# Sequential replacements in an antibody Fv against a *Paenibacillus* sigma subunit

The target was the RNA polymerase sigma subunit from *Paenibacillus*, possibly a single domain of it.

Target sequence: MENELQVLMNNYNCVENTFIHKLSEESFFDFPSFWDYYNSVRVVIKETIDKPLDREISRAISFTHAKILEHIIWEYSDNNLGQIKNFPFDKLHLIIERLSFLVDGYFQGYLIDESNFDEELQNPLFNENV

Starting Fv, heavy chain (HC) and light chain (LC), each numbered sequentially: VH: EVQLQQPGPVLVKPGASVRMSCKASGYIFTRKNLNWVKQSHGKSLEWIGIIDPSFGYTKYNQKFKGKATLTVDTSSSTAYMELNSLTSEDSAVYYCTRNRGFGFDAVILHYWGQGTSVTVSS VL: DVVLTQTPLSLPVNIGDQASISCKSTKSLLKPYGQIFFDWYLQKPGQSPQLLIYLVSVRASGVPDRFSGSGSGTDFTLKISRVEAEDLGVYYCFQGQMPPTFGSGTKLEIK

Modelled complex:
């Protein structure tokens, strides 16, 4: 968990090579770092599922989620001056769905089995597993 | 490219006020917090305060409460700092600087303006 | 408020030397989950400060790997493995928790 918690906090702090840094500072939707973030938060949830909610982890997950949604919403703004490269318009609803279950799962104490998600957006960590 | 454009040197009289600008470009102004930093000649750097451009919320270094006022104009992507009741101790270079992360209670000063030199003389 | 004490205040070096700058905090900066808001800034002559190292040890974009940061709780170190001419200037340590505070600076200069 220590590495995965570091990935979460590095996204929150907008460290170079993180998903949120590429999204917010480089205007680029990078799938490899998206999955690194997503899968790291899955590990954080799994390892904290039976523990009281931690204010600092809760803040990092919630703010990072909100910032991702803000950038998504912005892509549909009439005044969007910082268009995001490689933006996944055709898979966006699947991305939003996963992120919604991720955040709810943290607060409620559950993880959705990756096999239950739509095959059009596959988590590369789980492609060869059920 | 993120840029913070600050005006050139200003000369002001004791007791006056000065308002200096920080025009942001290369990012969405309301998405990142801005800080102000004082550098006195021959002295180290001092953090003045932070402003959240989305809501206008501010925190100040206690030393600068009542001296400095931070505001924003989101329509022009510009932050402002006003210093009142100027004395020779206010002569310094003043930087605006933008956070790396999203925090309001902890900061990493990623991008810096070139600074505005303020000289208070009789 | 957190006070940061830098040593040395002046560090004369030859090009190619190793350099080491120390910064001590009056309070532990350790937070839960290991995040420490502690940075190093370099101010070259006539320029604004620039972020060099953040979160103790993370190099900012474009910073050469001859720069390294380390430390824990109260004791922090910046090392330069081989000083080059462009490294000259004043180095400031910084803690980013409210209220943020700077060290007094270390001038890296040629002997």

Every structure and every statement about binding below comes from computational prediction, not from measurement.

1. The first candidate carried one replacement, HC R31F, in CDR-H1. Computed binding went up, and the candidate became the parent. In the starting design, HC R31 packed on target E70 and formed a salt bridge with it. F31 gave up that charge pairing but packed on target E70, H71 and W74. The likely reason is that an aromatic side chain suited the aromatic surface of W74 and H71 better than a charged one did.

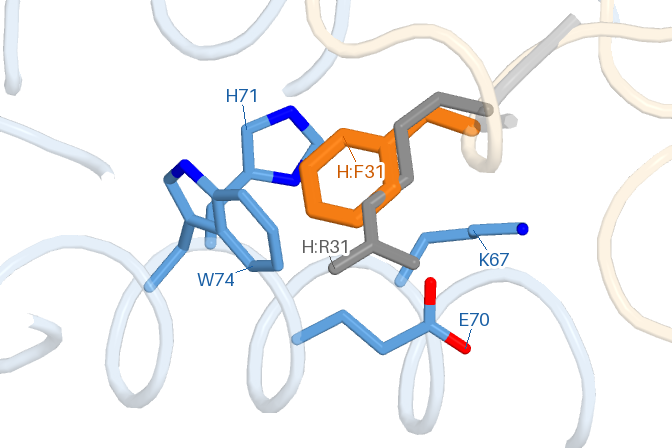
Close-up of HC R31F, with the old side chain in gray, the new one in orange and target residues K67, E70, H71 and W74 in blue. These views use one predicted model apiece and draw its polar contacts as dashes; only those that persist from model to model count as bonds in the text.

2. The next candidate combined two CDR-L2 replacements, LC L55D and LC R59G. The predicted effect was negative, and the parent was kept. L55 had only grazed target N13 and V15, and D55 touched V15 just as lightly; residue 59 stayed at the edge of target E16 throughout. Larger shifts came elsewhere. HC R100 lost its salt bridge with target E16 and moved its hydrogen bond from the backbone of C14 to that of N13, while LC Q35 lost its hydrogen bond to N13. One plausible cause is charge: the pair removed a positive side chain and added a negative one close to acidic E16.

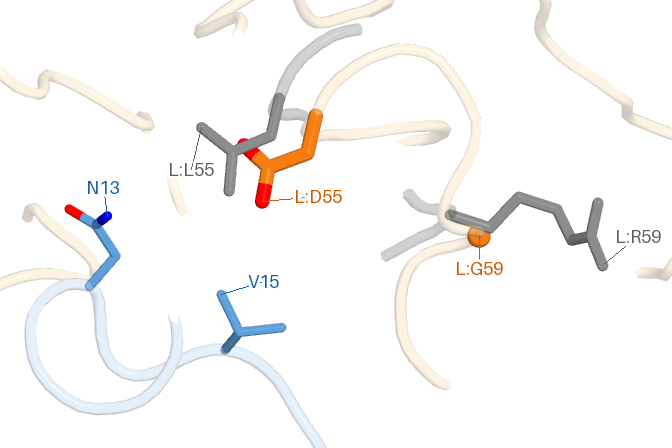
Close-up of LC L55D and LC R59G, with target residues N13 and V15.

3. This candidate paired HC F31R with LC K31L, a CDR-L1 replacement. Predicted affinity decreased, so the parent stayed in place. HC R31 made a hydrogen bond to target H71 and packed on H71 and W74, but no longer on E70. LC K31 had lightly touched target E56, and L31 made no steady contact. The two changes were not separated, though the result agrees with candidate 1, in which phenylalanine was preferred to arginine at HC 31.

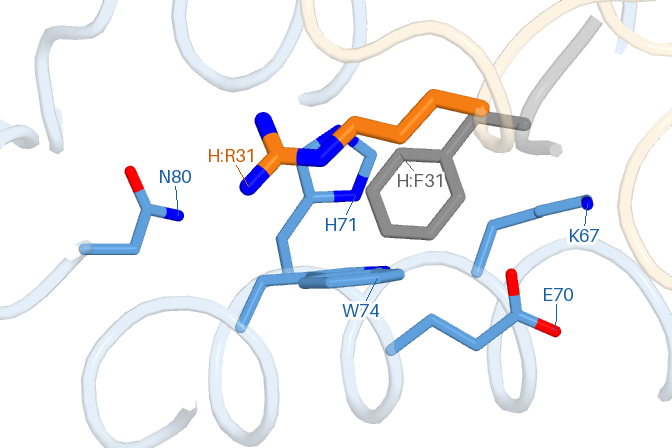
Close-up of HC F31R, with target residues K67, E70, H71, W74 and N80.

4. HC F31V was tried together with LC Y54A, a framework replacement. Computed binding went down sharply, and the parent was retained. F31 had packed on target E70, H71 and W74, and LC Y54 on V15. The model could not place this candidate reliably on the target, so no new contacts can be described. Both replacements swapped an aromatic side chain for a smaller one, which probably left less surface to hold the target, but the share of each is unknown.

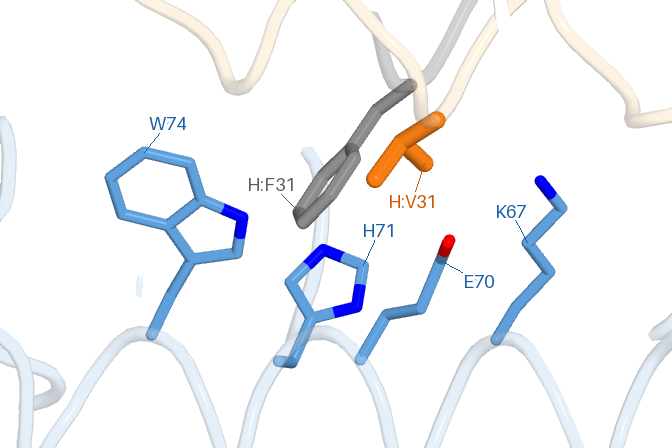
Close-up of HC F31V, with target residues K67, E70, H71 and W74.

5. Three replacements came together here: HC I28R and HC L34I in CDR-H1, and LC A60L in CDR-L2. Predicted affinity was essentially unchanged, and the parent was not replaced. HC I28 had packed on target W74; R28 kept that contact, added packing on L81 and formed a hydrogen bond to N80. HC residue 34 made no steady contact in either form, and LC residue 60 only brushed E16. The added contacts at R28 brought no visible net benefit.

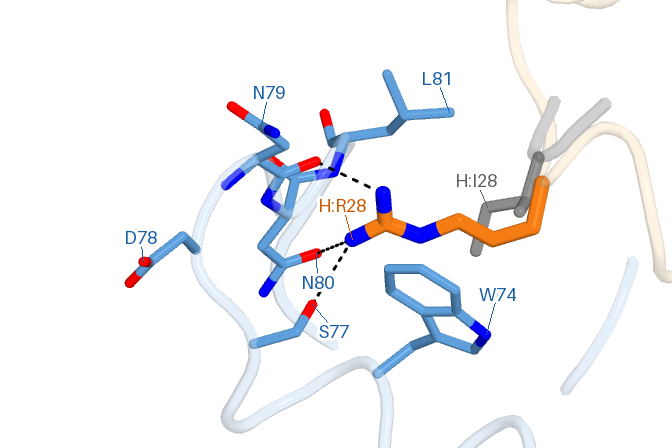
Close-up of HC I28R, with target residues W74, S77, D78, N79, N80 and L81.

6. The sixth candidate joined HC K32Y in CDR-H1 to LC Y33R in CDR-L1. The predicted effect was negative, and the parent carried on. HC K32 had formed a salt bridge with target E25, which Y32 exchanged for hydrogen bonds to S24 and E25. LC Y33 had packed on target L5, M9, D54, E56 and I57 and hydrogen-bonded to D54. R33 gained a salt bridge with D54 but packed only on D54 and I57. Charge at LC 33 probably did not make up for the lost packing on nonpolar L5 and M9, although HC K32Y may also have contributed.

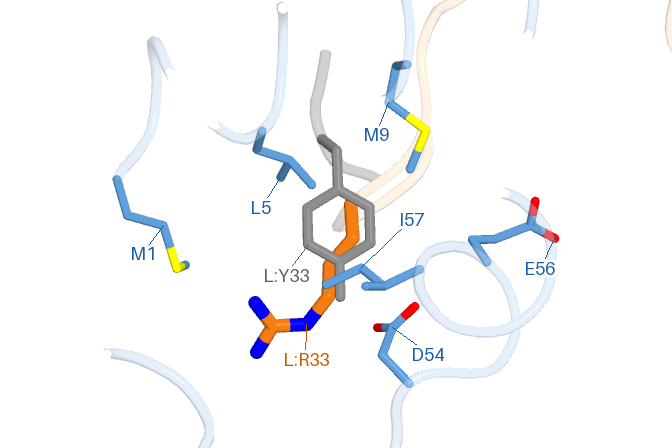
Close-up of LC Y33R, with target residues M1, L5, M9, D54, E56 and I57.

7. HC K32L, HC G101A in CDR-H3 and LC Y54W were introduced together. Computed binding fell steeply, leaving the parent as it was. Before the change, HC K32 had paired with target E25, HC G101 had lightly touched Y12, N13 and C14, and LC Y54 had packed on V15. Again the model gave no dependable placement, so the new side chains have no contacts to report. Leucine could not have kept the charge pairing with E25, which may be part of the cause; the three effects cannot be told apart.

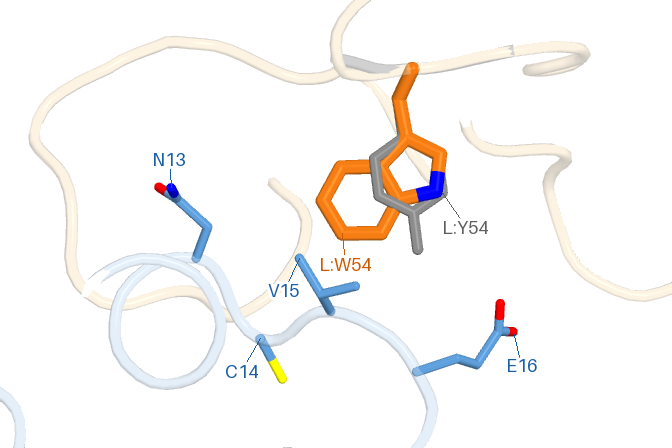
Close-up of LC Y54W, with the variant laid onto the earlier design's pose, near target residues N13, C14, V15 and E16.

8. HC I28R was then tested alone. The predicted effect was neutral, and the parent was kept. R28 packed on target W74, as I28 had. Elsewhere, LC Q35 gained a hydrogen bond to target N10, while LC Y33 lost its hydrogen bond to D54 and its packing on E56. The long arginine side chain apparently covered W74 about as well as isoleucine did.

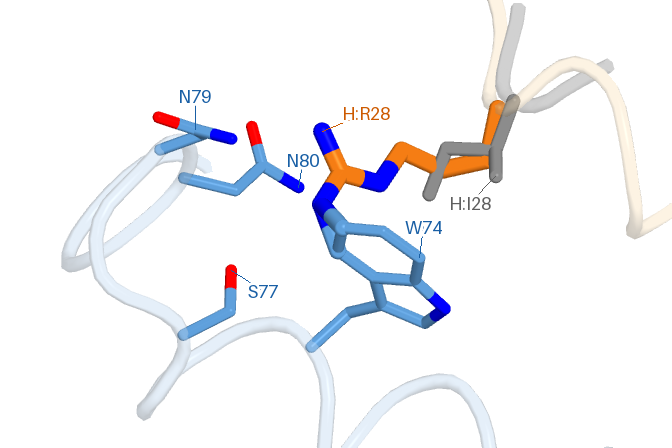
Close-up of HC I28R, with target residues W74, S77, N79 and N80.

9. This candidate held three LC replacements: Y33G in CDR-L1, with V58P and R59S in CDR-L2. Predicted affinity decreased, and the parent remained. Y33 had packed on target L5, M9, D54, E56 and I57 and hydrogen-bonded to D54; G33 made no steady contact. V58 had only skimmed V15, and P58 lost even that, while residue 59 stayed at the margin of E16. Glycine has no side chain to fill the space left by tyrosine, which is the likeliest reason, though the replacements were not separated.

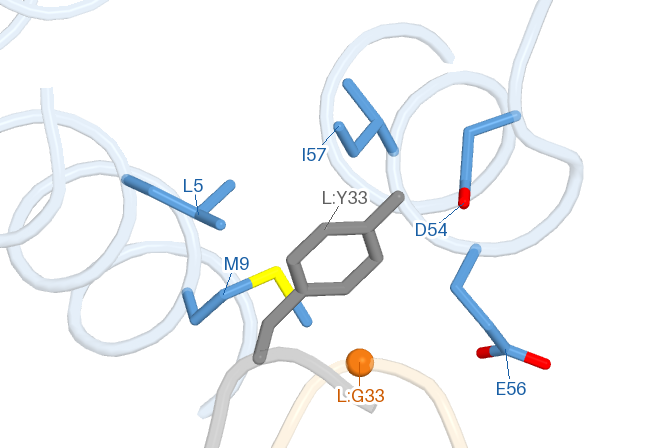
Close-up of LC Y33G, with target residues L5, M9, D54, E56 and I57.

10. HC F31S was combined with LC Y54K. Computed binding dropped by a large margin, and the parent was unchanged. The contacts at risk were those of F31 with target E70, H71 and W74, and of Y54 with V15. No trustworthy placement was obtained, so the replacements' own contacts are unknown. Serine, small and polar, probably offered little to the aromatic ring of W74, but the role of LC Y54K cannot be separated out.

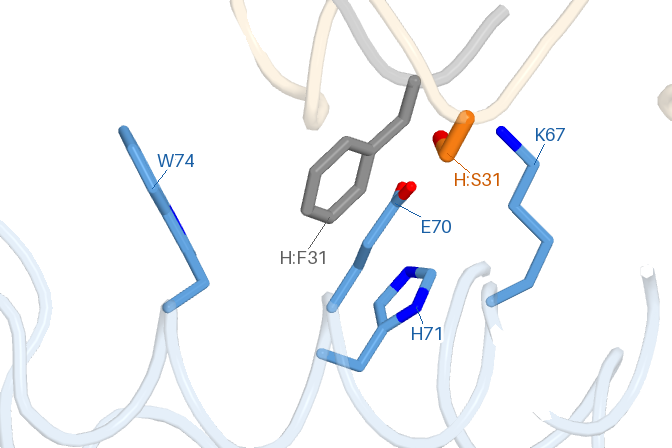
Close-up of HC F31S, with target residues K67, E70, H71 and W74.

11. HC G103F in CDR-H3 was paired with LC A60R. Predicted affinity stayed about level, and the parent was retained. G103 had only grazed target Y12, whereas F103 packed on Y12, N13 and F63. LC residue 60 remained at the edge of E16. The contacts do not explain why the extra aromatic packing brought no gain.

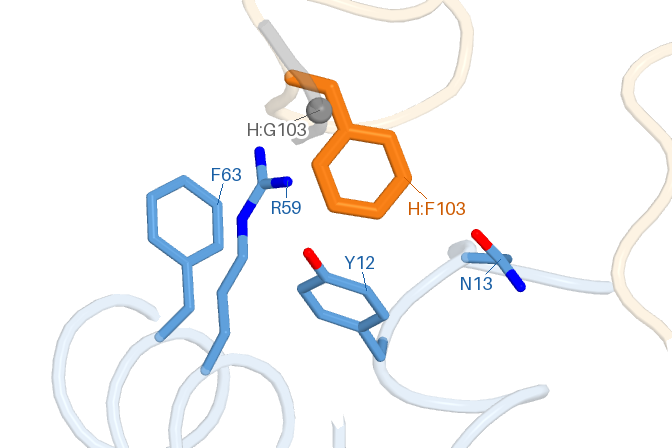
Close-up of HC G103F, with target residues Y12, N13, R59 and F63.

12. HC R100L in CDR-H3 was introduced with LC K31R in CDR-L1. The predicted effect was positive, and this candidate became the new parent. R100 had hydrogen-bonded to the backbone of target C14 and formed a salt bridge with E16; L100 packed on C14 and E25 instead. LC R31 formed a salt bridge with target E56, which K31 had merely touched, but it also sat near the like charge of target R59. HC F102 additionally packed on H71. The new pairing with E56 may have helped, but the share of each replacement is unresolved.

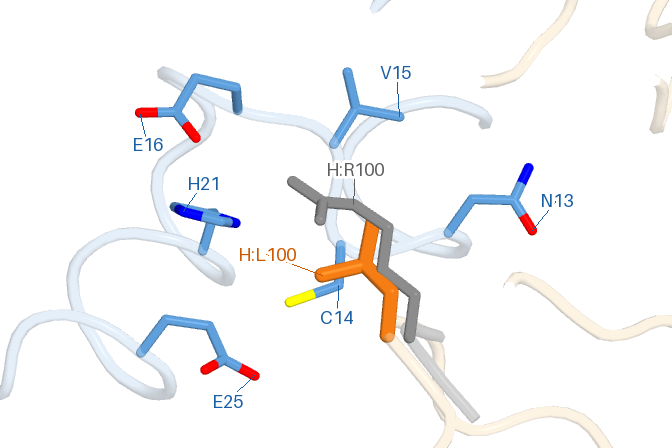
Close-up of HC R100L, with target residues N13, C14, V15, E16, H21 and E25.

13. Three HC replacements followed: I28R, F55S in CDR-H2 and G103L. Computed binding went up, and the candidate became the parent. R28 kept its packing on target W74 and added a salt bridge with E75. Residue 55 made no steady contact before or after. L103 packed on Y12 and F63, where G103 had only grazed Y12. LC Q35 gained a hydrogen bond to E56, while HC L100 lost its packing on C14 and LC Y33 its packing on M9. Nonpolar L103 probably suited F63, but the gain cannot be assigned to any one replacement.

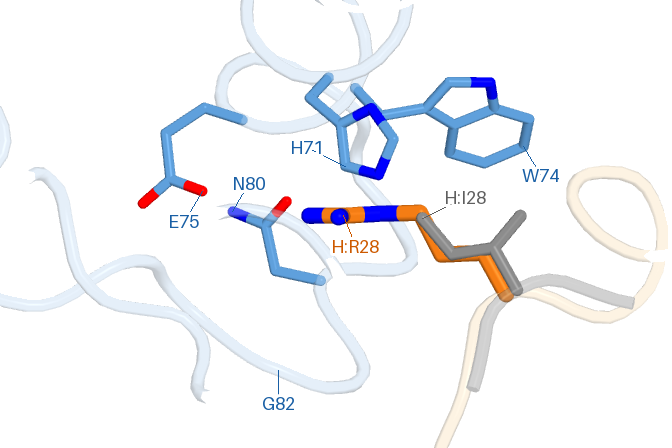
Close-up of HC I28R, with target residues H71, W74, E75, N80 and G82.

14. HC N99T, in CDR-H3, was the only replacement in this candidate. Predicted affinity did not change appreciably, and the parent was kept. Neither side chain made steady contact with the target, which fits the neutral result. HC K32 gained a hydrogen bond to target S24.

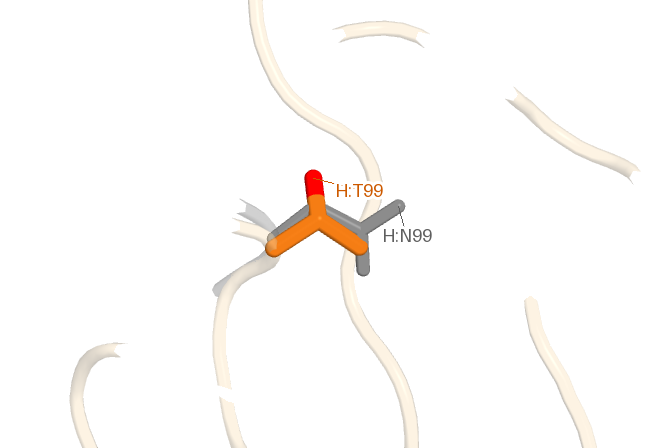
Close-up of HC N99T, where no target residue lies close enough to be drawn.

15. HC R28T, HC F31R and HC L100R were combined. The predicted effect was strongly negative, and the parent stayed. T28 lost both the packing on target W74 and the salt bridge with E75, and barely reached L81. R31 packed on W74 alone, without E70 or H71. R100 regained the hydrogen bond to the C14 backbone and the salt bridge with E16, yet these did not rescue the candidate. HC F102 also lost its packing on C14 and I20. The reduced packing around W74 was probably costly, but three replacements acted at once.

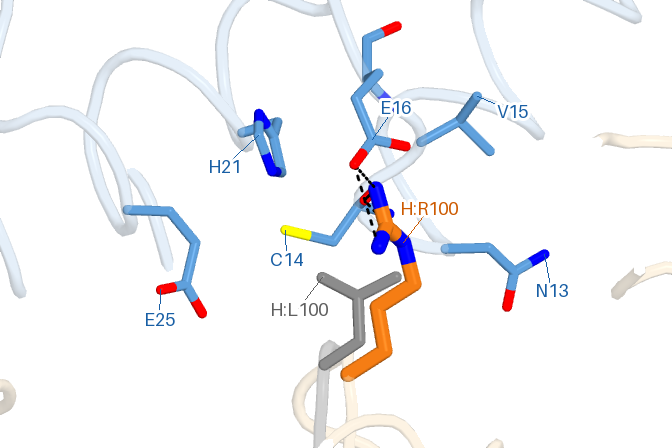
Close-up of HC L100R, with target residues N13, C14, V15, E16, H21 and E25.

16. LC V58N was made alone, in CDR-L2. Computed binding held steady, and the parent was not replaced. Both side chains only skimmed target V15, so a small effect is unsurprising.

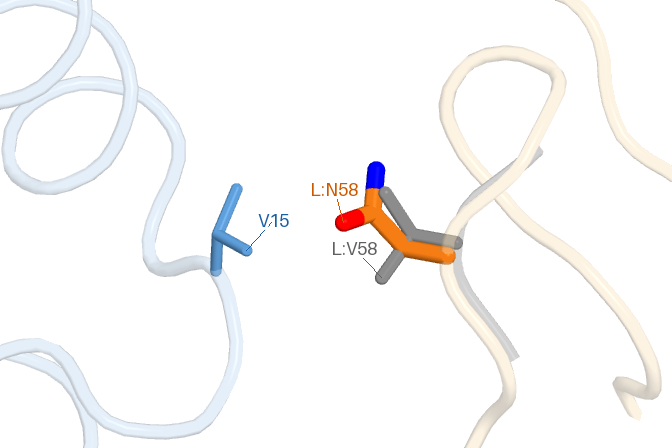
Close-up of LC V58N, with target residue V15.

17. The final candidate carried HC H110L in CDR-H3 with LC V58N and LC A60L. Predicted affinity increased, and it replaced the parent. HC residue 110 touched target E25 lightly in both forms, N58 still skimmed V15, and L60 made slight contact with E16. HC F102 gained packing on S24. These changes are too small to explain the gain. LC V58N alone had been neutral, so the improvement came from another replacement or from the combination.

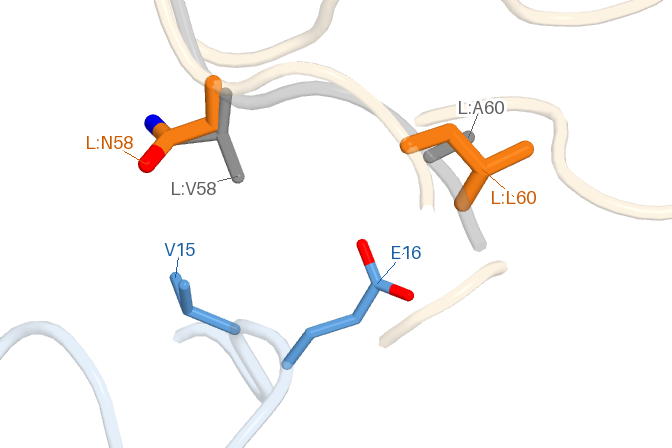
Close-up of LC V58N and LC A60L, with target residues V15 and E16.

This last candidate was the best design overall, with far stronger predicted binding than the starting Fv.

Final design, HC and LC: VH: EVQLQQPGPVLVKPGASVRMSCKASGYRFTFKNLNWVKQSHGKSLEWIGIIDPSSGYTKYNQKFKGKATLTVDTSSSTAYMELNSLTSEDSAVYYCTRNLGFLFDAVILLYWGQGTSVTVSS VL: DVVLTQTPLSLPVNIGDQASISCKSTKSLLRPYGQIFFDWYLQKPGQSPQLLIYLVSNRLSGVPDRFSGSGSGTDFTLKISRVEAEDLGVYYCFQGQMPPTFGSGTKLEIK

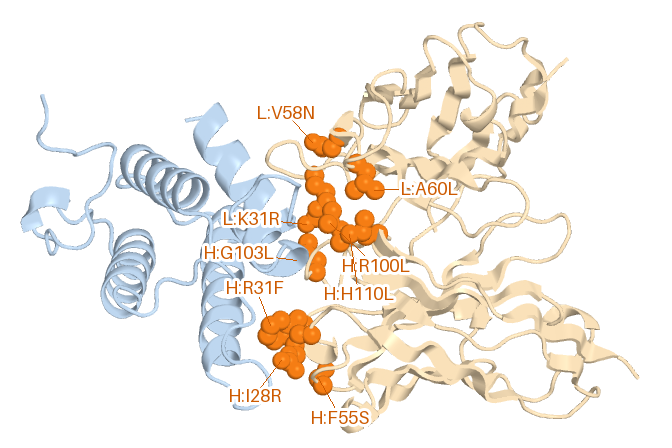
The whole final complex, with the target in pale blue, the binder in pale orange and the side chains that differ from the start as orange spheres.

Taken together, the predictions favor an aromatic side chain at HC 31, where phenylalanine packed on target H71 and W74. Arginine was worse there, and valine and serine appeared only in candidates that failed badly. HC 28 tolerated isoleucine or arginine, both of which covered W74. Lysine at HC 32, paired with target E25, is best kept, since tyrosine and leucine appeared only in weaker candidates. In CDR-H3, leucine at HC 100 and HC 103 belonged to improved designs, though neither was tested alone. HC F102, R98 and D105 were never varied; in the final model F102 packed broadly, while R98 and D105 paired with target E25 and R59.

On the LC, tyrosine at 33 is favored for its packing on target L5 and I57 and its hydrogen bond to D54. Tyrosine at 54, which packed on V15 and bonded to E16, should also be left alone: alanine, tryptophan and lysine all appeared in sharply weaker candidates, always with other changes. Arginine at LC 31 could pair with E56. The edge of CDR-L2 tolerated some changes, but added negative charge near E16 is a risk. Above all, the predictions advise against trading the aromatic contacts at HC 31 and LC 33 for small or charged side chains, and against judging a replacement by its number of new contacts alone.